Fitting a helical minibinder to a Cytophagales DNA-binding protein

This site on a DNA-binding protein from Cytophagales posed a problem of mixed chemistry: a binder had to cover a patch of leucine and isoleucine side chains while accommodating the charged groups, mostly acidic, around it. All structures and outcomes described here were computed, not measured.

Target sequence: MVTAVEELRTLGNTALLRLPKTAFFCSRDYPGSIERIVYLWAMEQRQLGYCVLSGFHSRLEQAIFRFLRRGMQQPIVYALGRGIQPSMPLDYERDLQLGRLLFLTPFEPDVTTVTQETANIRNLLITDLADRFFVPYMRPGGNVERLLHSEAARGKPLLTLNLPGNQALLQPGVRVYRPPGLLGGGRVSL

Starting binder, 66 residues: SEEEEIYLEIVLQILQRLELRLKREARELRRAGEIKQAKSLEKHVKKIQKKIKRVKRRLRAVRRRR

Predicted structure:
């Protein structure tokens, strides 16, 4: 009966909202050949302690979430396309206790499934929160392209991969991720 | 506390930006003739507007105690 208006629902360390955040999106039909470079990027985020923001919905995004969790301290902000569910405090207990994880959602707990509509709302929230983007693959005409063309993404730095399939994304001002290493000049211990 | 005020300011910005984006998207859906989708999205906007009002009220209360 109580109809209290709830603010943004969160579970975890809300101080992470103050960090600069890299939003991670990848279209689901990505070429498998990019997986190694995406893991190198993820390892760099882990090494440098940069906050990664994502819905972690697709297969690659979930794999990267698991990889990031192997590190103890690198911050993760996980946006949900549904309300926070009762099992999440226990399922993610270690990450929450470490203060490295924050779930956030505009949805109430009675939204128990992710739909196309709630996923779209989640992705707009991510895009607004982001300070910059890493999009290793973008399907032309797909949902990620629409997000990157939205006002919420305007003026924010975008990092991608130099792939034939990314021609629509490789516009002036878009940067190409170069893994740290022997030829790149950067230094990240893997 | 000061930490509570900062948190509420961040939440307010998040909700206000999301409201603006969803309103714009609903208008675009209506222009495209997707009326059912637009109405569904507008229901989410109303829920967010209620959250904004609550956050503003809480923020005013926290600021008065400082």
């Amino acid at each position: 009966m109580v109809t209290a208006v709830e603010e943004l629902r969160t579970l975890g360390n809300t101080a992470l909202l103050r960090l600069p955040k890299t939003a991670f999106f990848c279209s689901r039909d990505y070429p498998g050949s990019i997986e190694r470079i995406v893991y190198l990027w993820a390892m760099e985020q882990r090494q440098l302690g940069y906050c990664v923001l994502s819905g972690f919905h697709s297969r690659l995004e979930q794999a990267i979430f698991r990889f990031l969790r192997r590190g103890m301290q690198q911050p993760i902000v996980y946006a949900l396309g549904r309300g926070i569910q009762p099992s999440m405090p226990l399922d993610y207990e270690r990450d929450l206790q470490l203060g490295r994880l924050l779930f956030l959602t505009p949805f109430e707990p009675d939204v128990t499934t992710v739909t196309q509509e709630t996923a779209n709302i989640r992705n707009l929230l991510i895009t607004d929160l982001a300070d910059r983007f890493f999009v290793p693959y973008m399907r032309p005409g797909g949902n990620v392209e629409r997000l990157l063309h939205s006002e919420a993404a305007r003026g924010k730095p975008l990092l991608t991969l130099n792939l034939p399939g990314n021609q629509a994304l490789l516009q002036p001002g878009v940067r190409v991720y170069r893994p740290p290493g022997l030829l790149g000049g950067g230094r990240v211990s893997l | 506390s000061e930490e509570e005020e900062i948190y509420l300011e961040i939440v307010l910005q998040i909700l206000q930006r999301l409201e603006l984006r969803l309103k714009r998207e609903a208008r675009e859906l209506r222009r495209a003739g997707e009326i059912k989708q637009a109405k569904s999205l507008e229901k989410h906007v109303k829920k967010i507007q209620k959250k904004i009002k609550r956050v503003k009220r809480r923020l005013r209360a926290v600021r008065r105690r400082r």

The binder had two helices. The first laid Ile10, Ile14, Leu18 and Leu22 along a target surface that included Leu8, Leu17, Ile121, Leu125 and Leu129. The second brought Lys51, Arg54 and Arg58 alongside target Glu7. Each round edited the best design so far, the current lead.

In the opening round, the Ile14Val/Lys50Glu variant looked like a far worse binder in the prediction. Ile14 had nestled among target Leu8, Leu17 and Leu129, whereas Lys50 had no steady partner. The variant could not be placed reliably. Losing a methyl group may have loosened the hydrophobic fit, although the charge reversal could also have contributed.

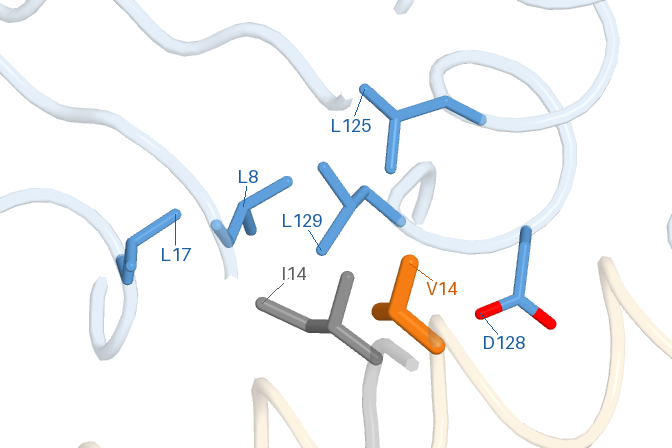
Ile14Val near target Leu8, Leu17 and Leu129, with the old side chain gray, the new one orange and target residues blue. These views use one predicted model apiece and draw its polar contacts as dashes; the text goes by what most predictions agree on, which may be fewer bonds.

Taken on its own, Lys50Ser appeared binding-neutral in the model and was not kept. Neither side chain engaged the target consistently. The lysine thus seemed dispensable, which cast suspicion on Val14 in the previous round without clearing Glu50.

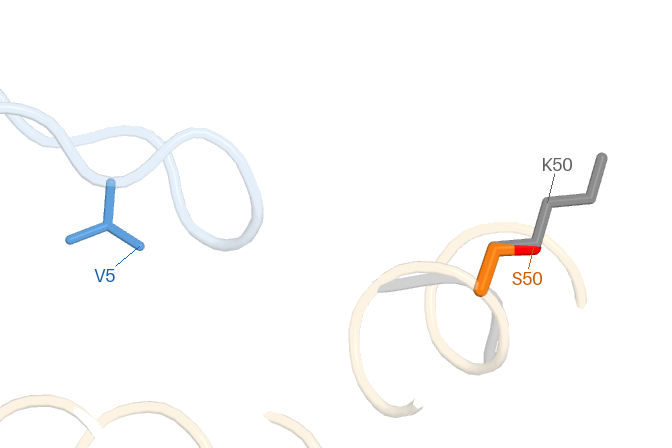
Lys50Ser near target Val5.

The Lys51Glu variant, set against the current lead, was predicted to be a much weaker binder. Lys51 had formed a salt bridge with target Glu108 and hydrogen bonds to the backbone of Glu6 and Glu7. No dependable complex emerged, plausibly because this acidic neighborhood repelled a carboxylate.

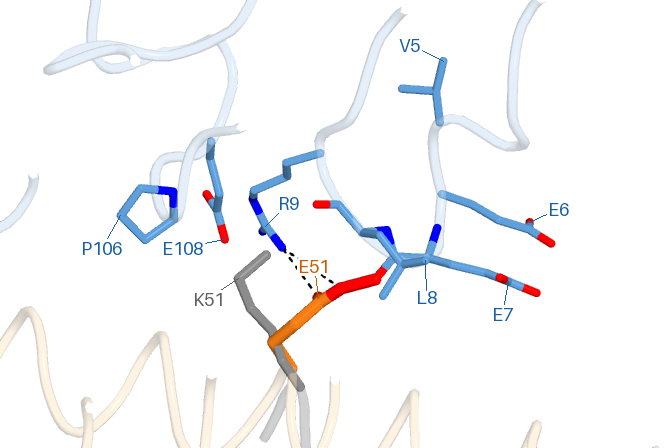
Lys51Glu among target Glu6, Glu7 and Glu108.

Lys51Gln was expected to leave the binder sticking much as before, and the lysine stayed. Glutamine gave up the salt bridge but still hydrogen-bonded to the backbone of target Glu7, and it rested against Arg9 without the lysine's like charge. Apparently a neutral hydrogen-bond donor could serve where an acid could not.

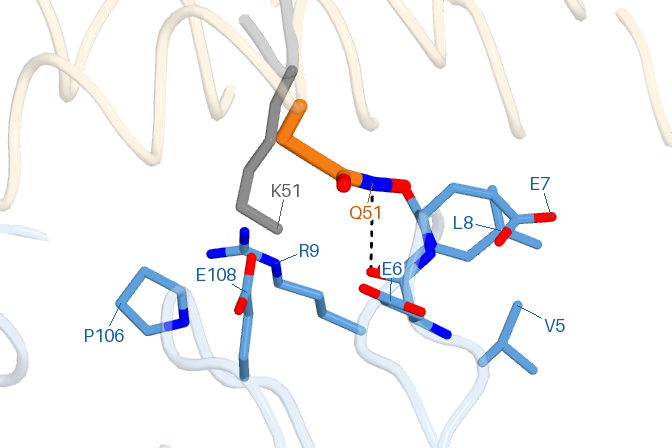
Lys51Gln beside target Glu7, Arg9 and Glu108.

Leu18Trp likely disfavored complex formation, and by a wide computed margin. Leu18, on the first helix, had fitted against target Pro106, Ile121 and Leu125. With tryptophan the binding arrangement became uncertain, suggesting that the rigid indole was too large for the space.

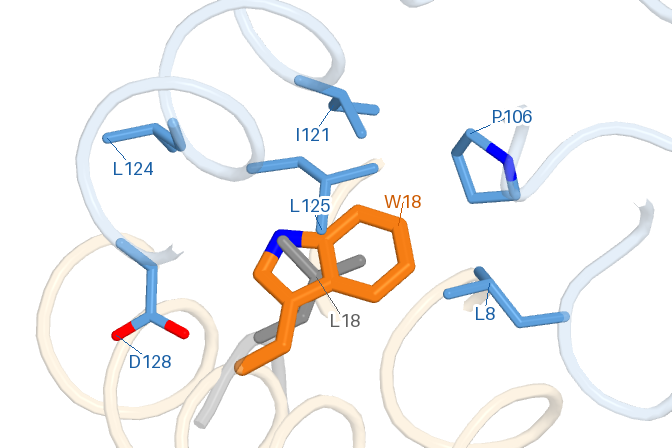
Leu18Trp against target Pro106, Ile121 and Leu125.

The Arg17Asp/Gln37Leu variant was modelled as a far worse binder. Arg17 had lain against target Asp128, while Gln37 only grazed Glu117. No convincing complex was found. Repulsion between the two aspartates was a reasonable explanation, though neither edit was tested alone.

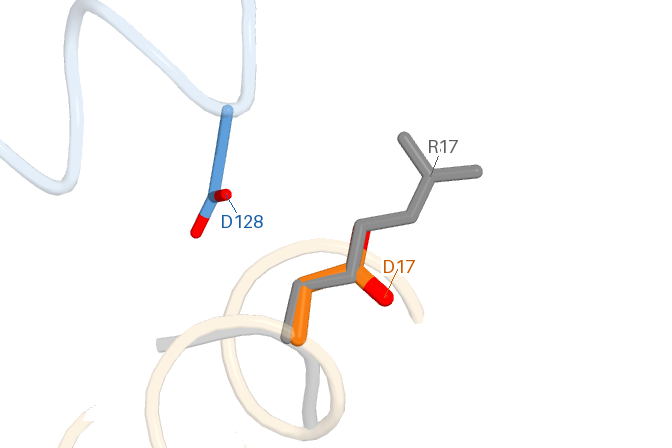
Arg17Asp beside target Asp128.

By itself, Arg24Leu made no clear difference to predicted binding and was set aside. Arg24 had formed a salt bridge with target Glu151, and leucine found no lasting contact. The ion pair evidently added little, as is common where charges remain exposed to water.

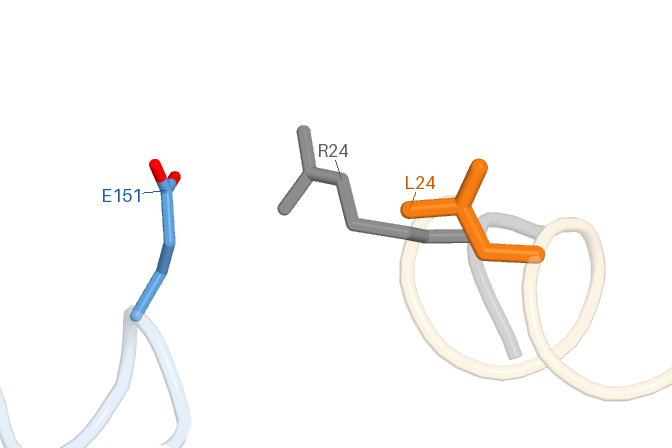
Arg24Leu near target Glu151.

The Arg17Asn/Arg54Lys variant was computed to be a stronger binder and became the current lead. Asn17 only brushed target Asp128, where arginine had lain against it, and Lys54 touched Glu7 without the former salt bridge. These thinner contacts did not explain the gain, and neither edit could be credited separately.

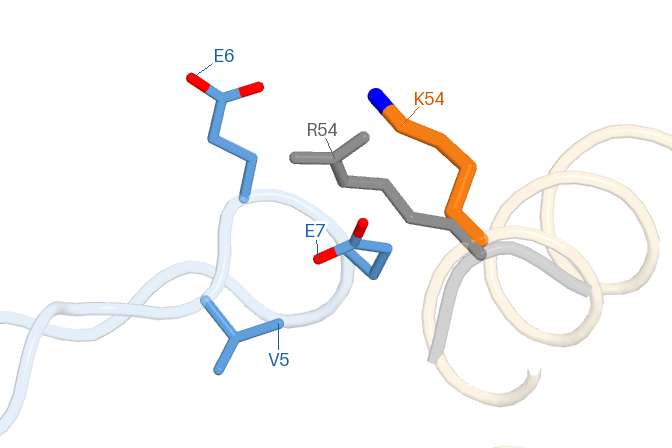
Arg54Lys beside target Glu7.

Ile14Glu was predicted to make the binder stick far less tightly. It put a carboxylate where isoleucine had met target Leu8, Leu17 and Leu129, and no reliable placement remained. Stripping water from a charge among leucines is costly, which probably accounted for the loss.

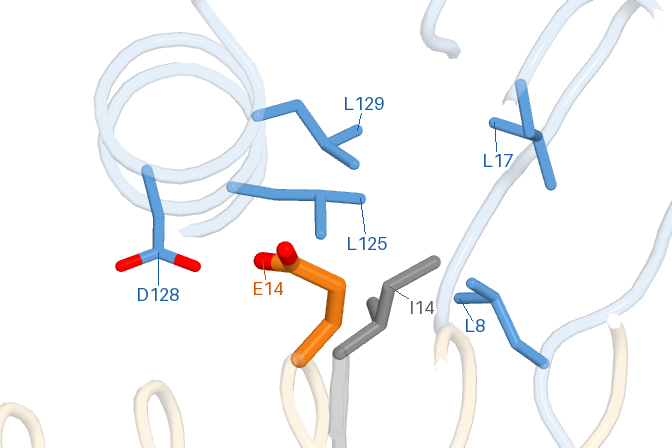
Ile14Glu among target Leu8, Leu17 and Leu129.

Ile6Asp strongly favored complex formation in the model and was carried forward. Both side chains, near the start of the first helix, made only glancing contact with target Arg18, so direct contacts did not explain so large an effect. Longer-range attraction to that arginine may have helped, as may replacing an exposed hydrophobic group.

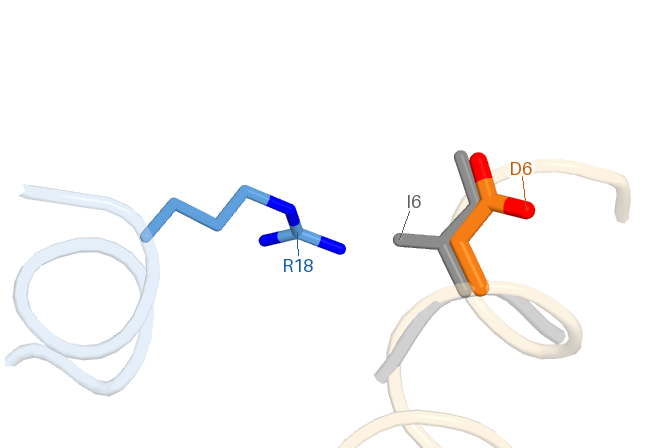
Ile6Asp near target Arg18.

The Arg24Glu/His44Gln/Arg58Lys variant looked like a better binder in the calculation and became the current lead. Position 24 lost its salt bridge to target Glu151. Gln44 kept histidine's contact with Ile121 but not those with Phe107 and Glu117, while Lys58 preserved the ion pair with Glu7. Elsewhere, binder Tyr7 reached target Thr3, Arg21 met Leu124, and Lys51 traded its backbone hydrogen bond from Glu7 to Pro106. The binder may have settled into a better fit, but no single edit could claim the benefit.

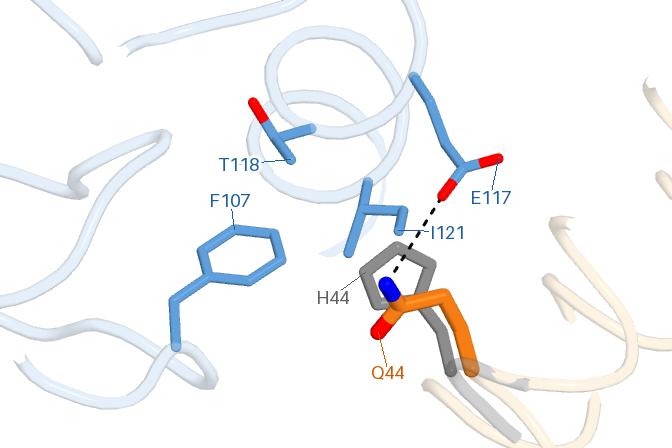
His44Gln near target Phe107, Glu117 and Ile121.

Taken together, Glu28Ala/Leu29Tyr/Arg60Ala appeared neutral for predicted binding and were not retained. None of these positions held a steady target contact before or after. A new hydrogen bond from binder Glu25 to target Asn120 brought no evident advantage.

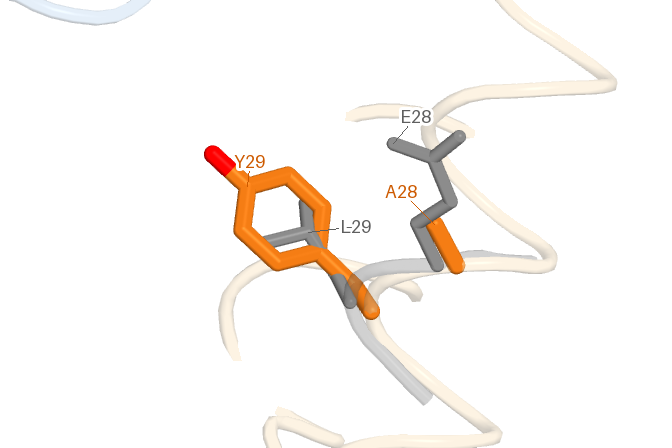
Glu28Ala/Leu29Tyr, with no target residue close enough to be drawn.

The Leu8Ile/Leu41Arg variant was a weaker binder by prediction. Position 8 merely skimmed target Val5 in either form. Leu41, on the second helix, had covered target Glu117 and Ile121, whereas arginine scarcely reached Asn120, and binder Leu18 also lost target Pro106. The missing nonpolar cover at position 41 was the likelier cause.

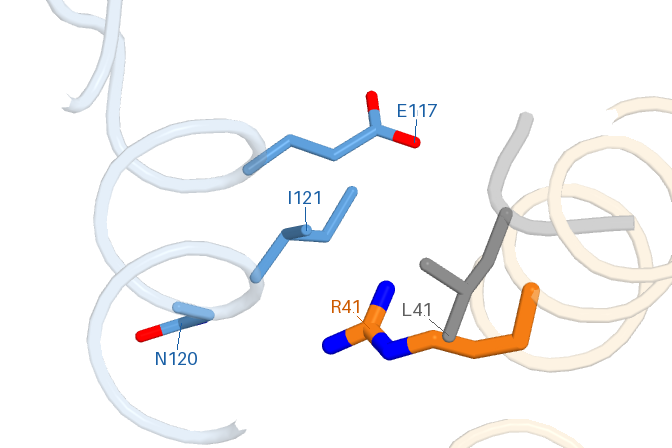
Leu41Arg near target Glu117, Asn120 and Ile121.

Tyr7Arg/Leu41Tyr/Gln44Leu was expected to make the binder stick much less tightly. Tyr7 had spread across target Thr3, Ala4, Val5 and Thr14, but arginine made only slight contact with Thr14 and the like-charged Arg18. Tyr41 and Leu44 kept their predecessors' partners, while binder Leu18 lost target Ile121 and Leu125. Removal of the aromatic ring at position 7 was a plausible cause, though the bulkier Tyr41 might also have displaced Leu18.

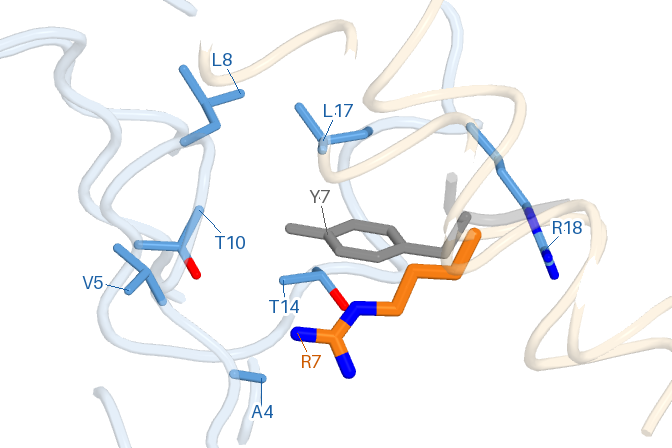
Tyr7Arg near target Ala4, Val5, Thr14 and Arg18.

Ile10Leu/Gln44Asn/Ile48Thr likely left complex formation about the same in the model, so the current lead stood. Leu10 kept target Arg18 and added Leu17, Asn44 still met Ile121, and position 48 remained unengaged. Binder Leu18 lost Ile121 while Glu25 gained a hydrogen bond to target Asn120, so small effects may have cancelled.

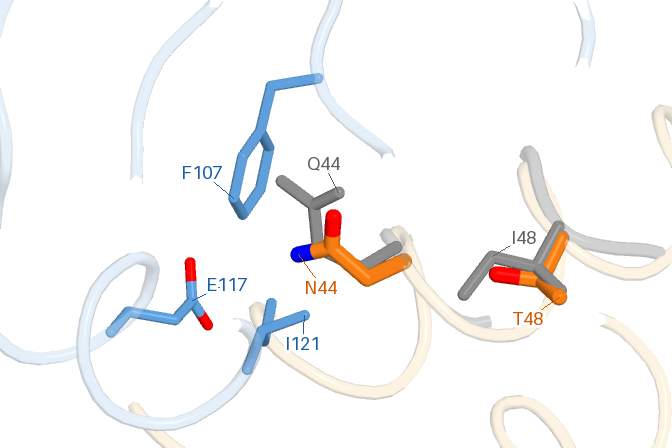
Gln44Asn/Ile48Thr near target Phe107, Glu117 and Ile121.

The Lys23Gln variant was modelled as neither better nor worse and was not adopted. Neither residue had a stable partner on the target. Binder Asn17 slipped away from target Asp128 at no apparent cost.

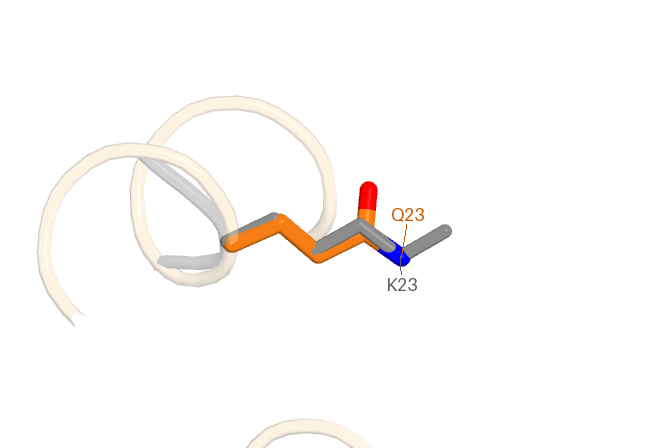
Lys23Gln, with no target residue close enough to be drawn.

Ser1Ala/Asp6Ser/Ile14Ala appeared to disfavor binding sharply in the prediction. Position 1 stayed clear of the target, and Ser6, like aspartate, only grazed target Arg18. Ala14 lost isoleucine's hold on target Leu8 and hardly reached Leu129, while binder Leu18 lost target Leu125. Both the underfilled hydrophobic patch and the removal of the previously favorable Asp6 could have contributed.

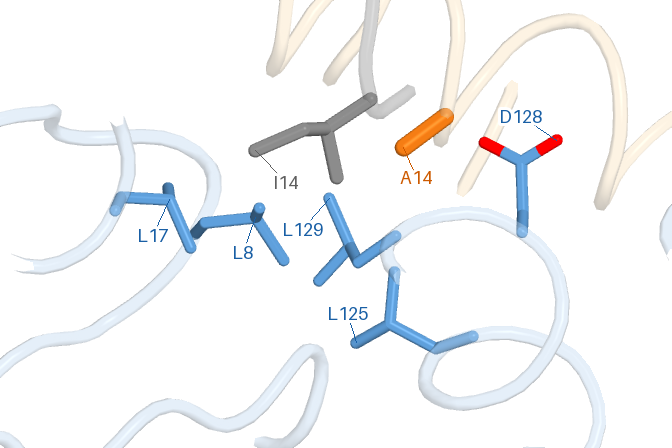
Ile14Ala near target Leu8, Leu125 and Leu129.

The best design overall carried Ile6Asp/Arg17Asn/Arg24Glu/His44Gln/Arg54Lys/Arg58Lys. It was predicted to bind far better than the starting design, with a confidently modelled interface.

Final sequence: SEEEEDYLEIVLQILQNLELRLKEEARELRRAGEIKQAKSLEKQVKKIQKKIKKVKRKLRAVRRRR

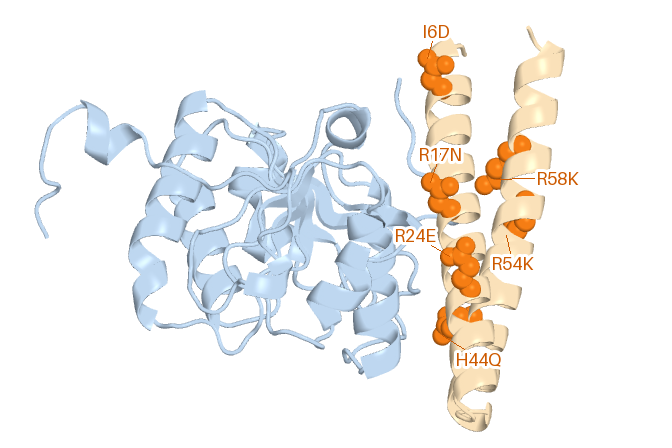
The whole final complex, with the target pale blue, the binder pale orange and side chains that differ from the start as orange spheres.

The predictions favored a binder built around well-fitted aliphatic side chains: isoleucine at position 14 against target Leu8 and Leu129, and leucine at 18 against Pro106, Ile121 and Leu125. Every variant with a smaller or charged residue at 14, or tryptophan at 18, fared far worse. On less direct evidence, the predictions also favored an aromatic Tyr7 over the target's N-terminal segment and a nonpolar Leu41 on target Ile121, with arginine best avoided at both.

Around this core, the best design had aspartate at position 6, the one edit with an isolated predicted benefit, and small-to-medium neutral amides at 17 and 44. Binder Arg21 paired with target Asp128, and Lys54 and Lys58 lay beside target Glu7. Position 51 accepted a hydrogen-bond donor, either lysine or glutamine. The predictions argued against an acid there, and probably at 17, where it would face the target's own carboxylates, while the salt bridge from position 24 appeared expendable.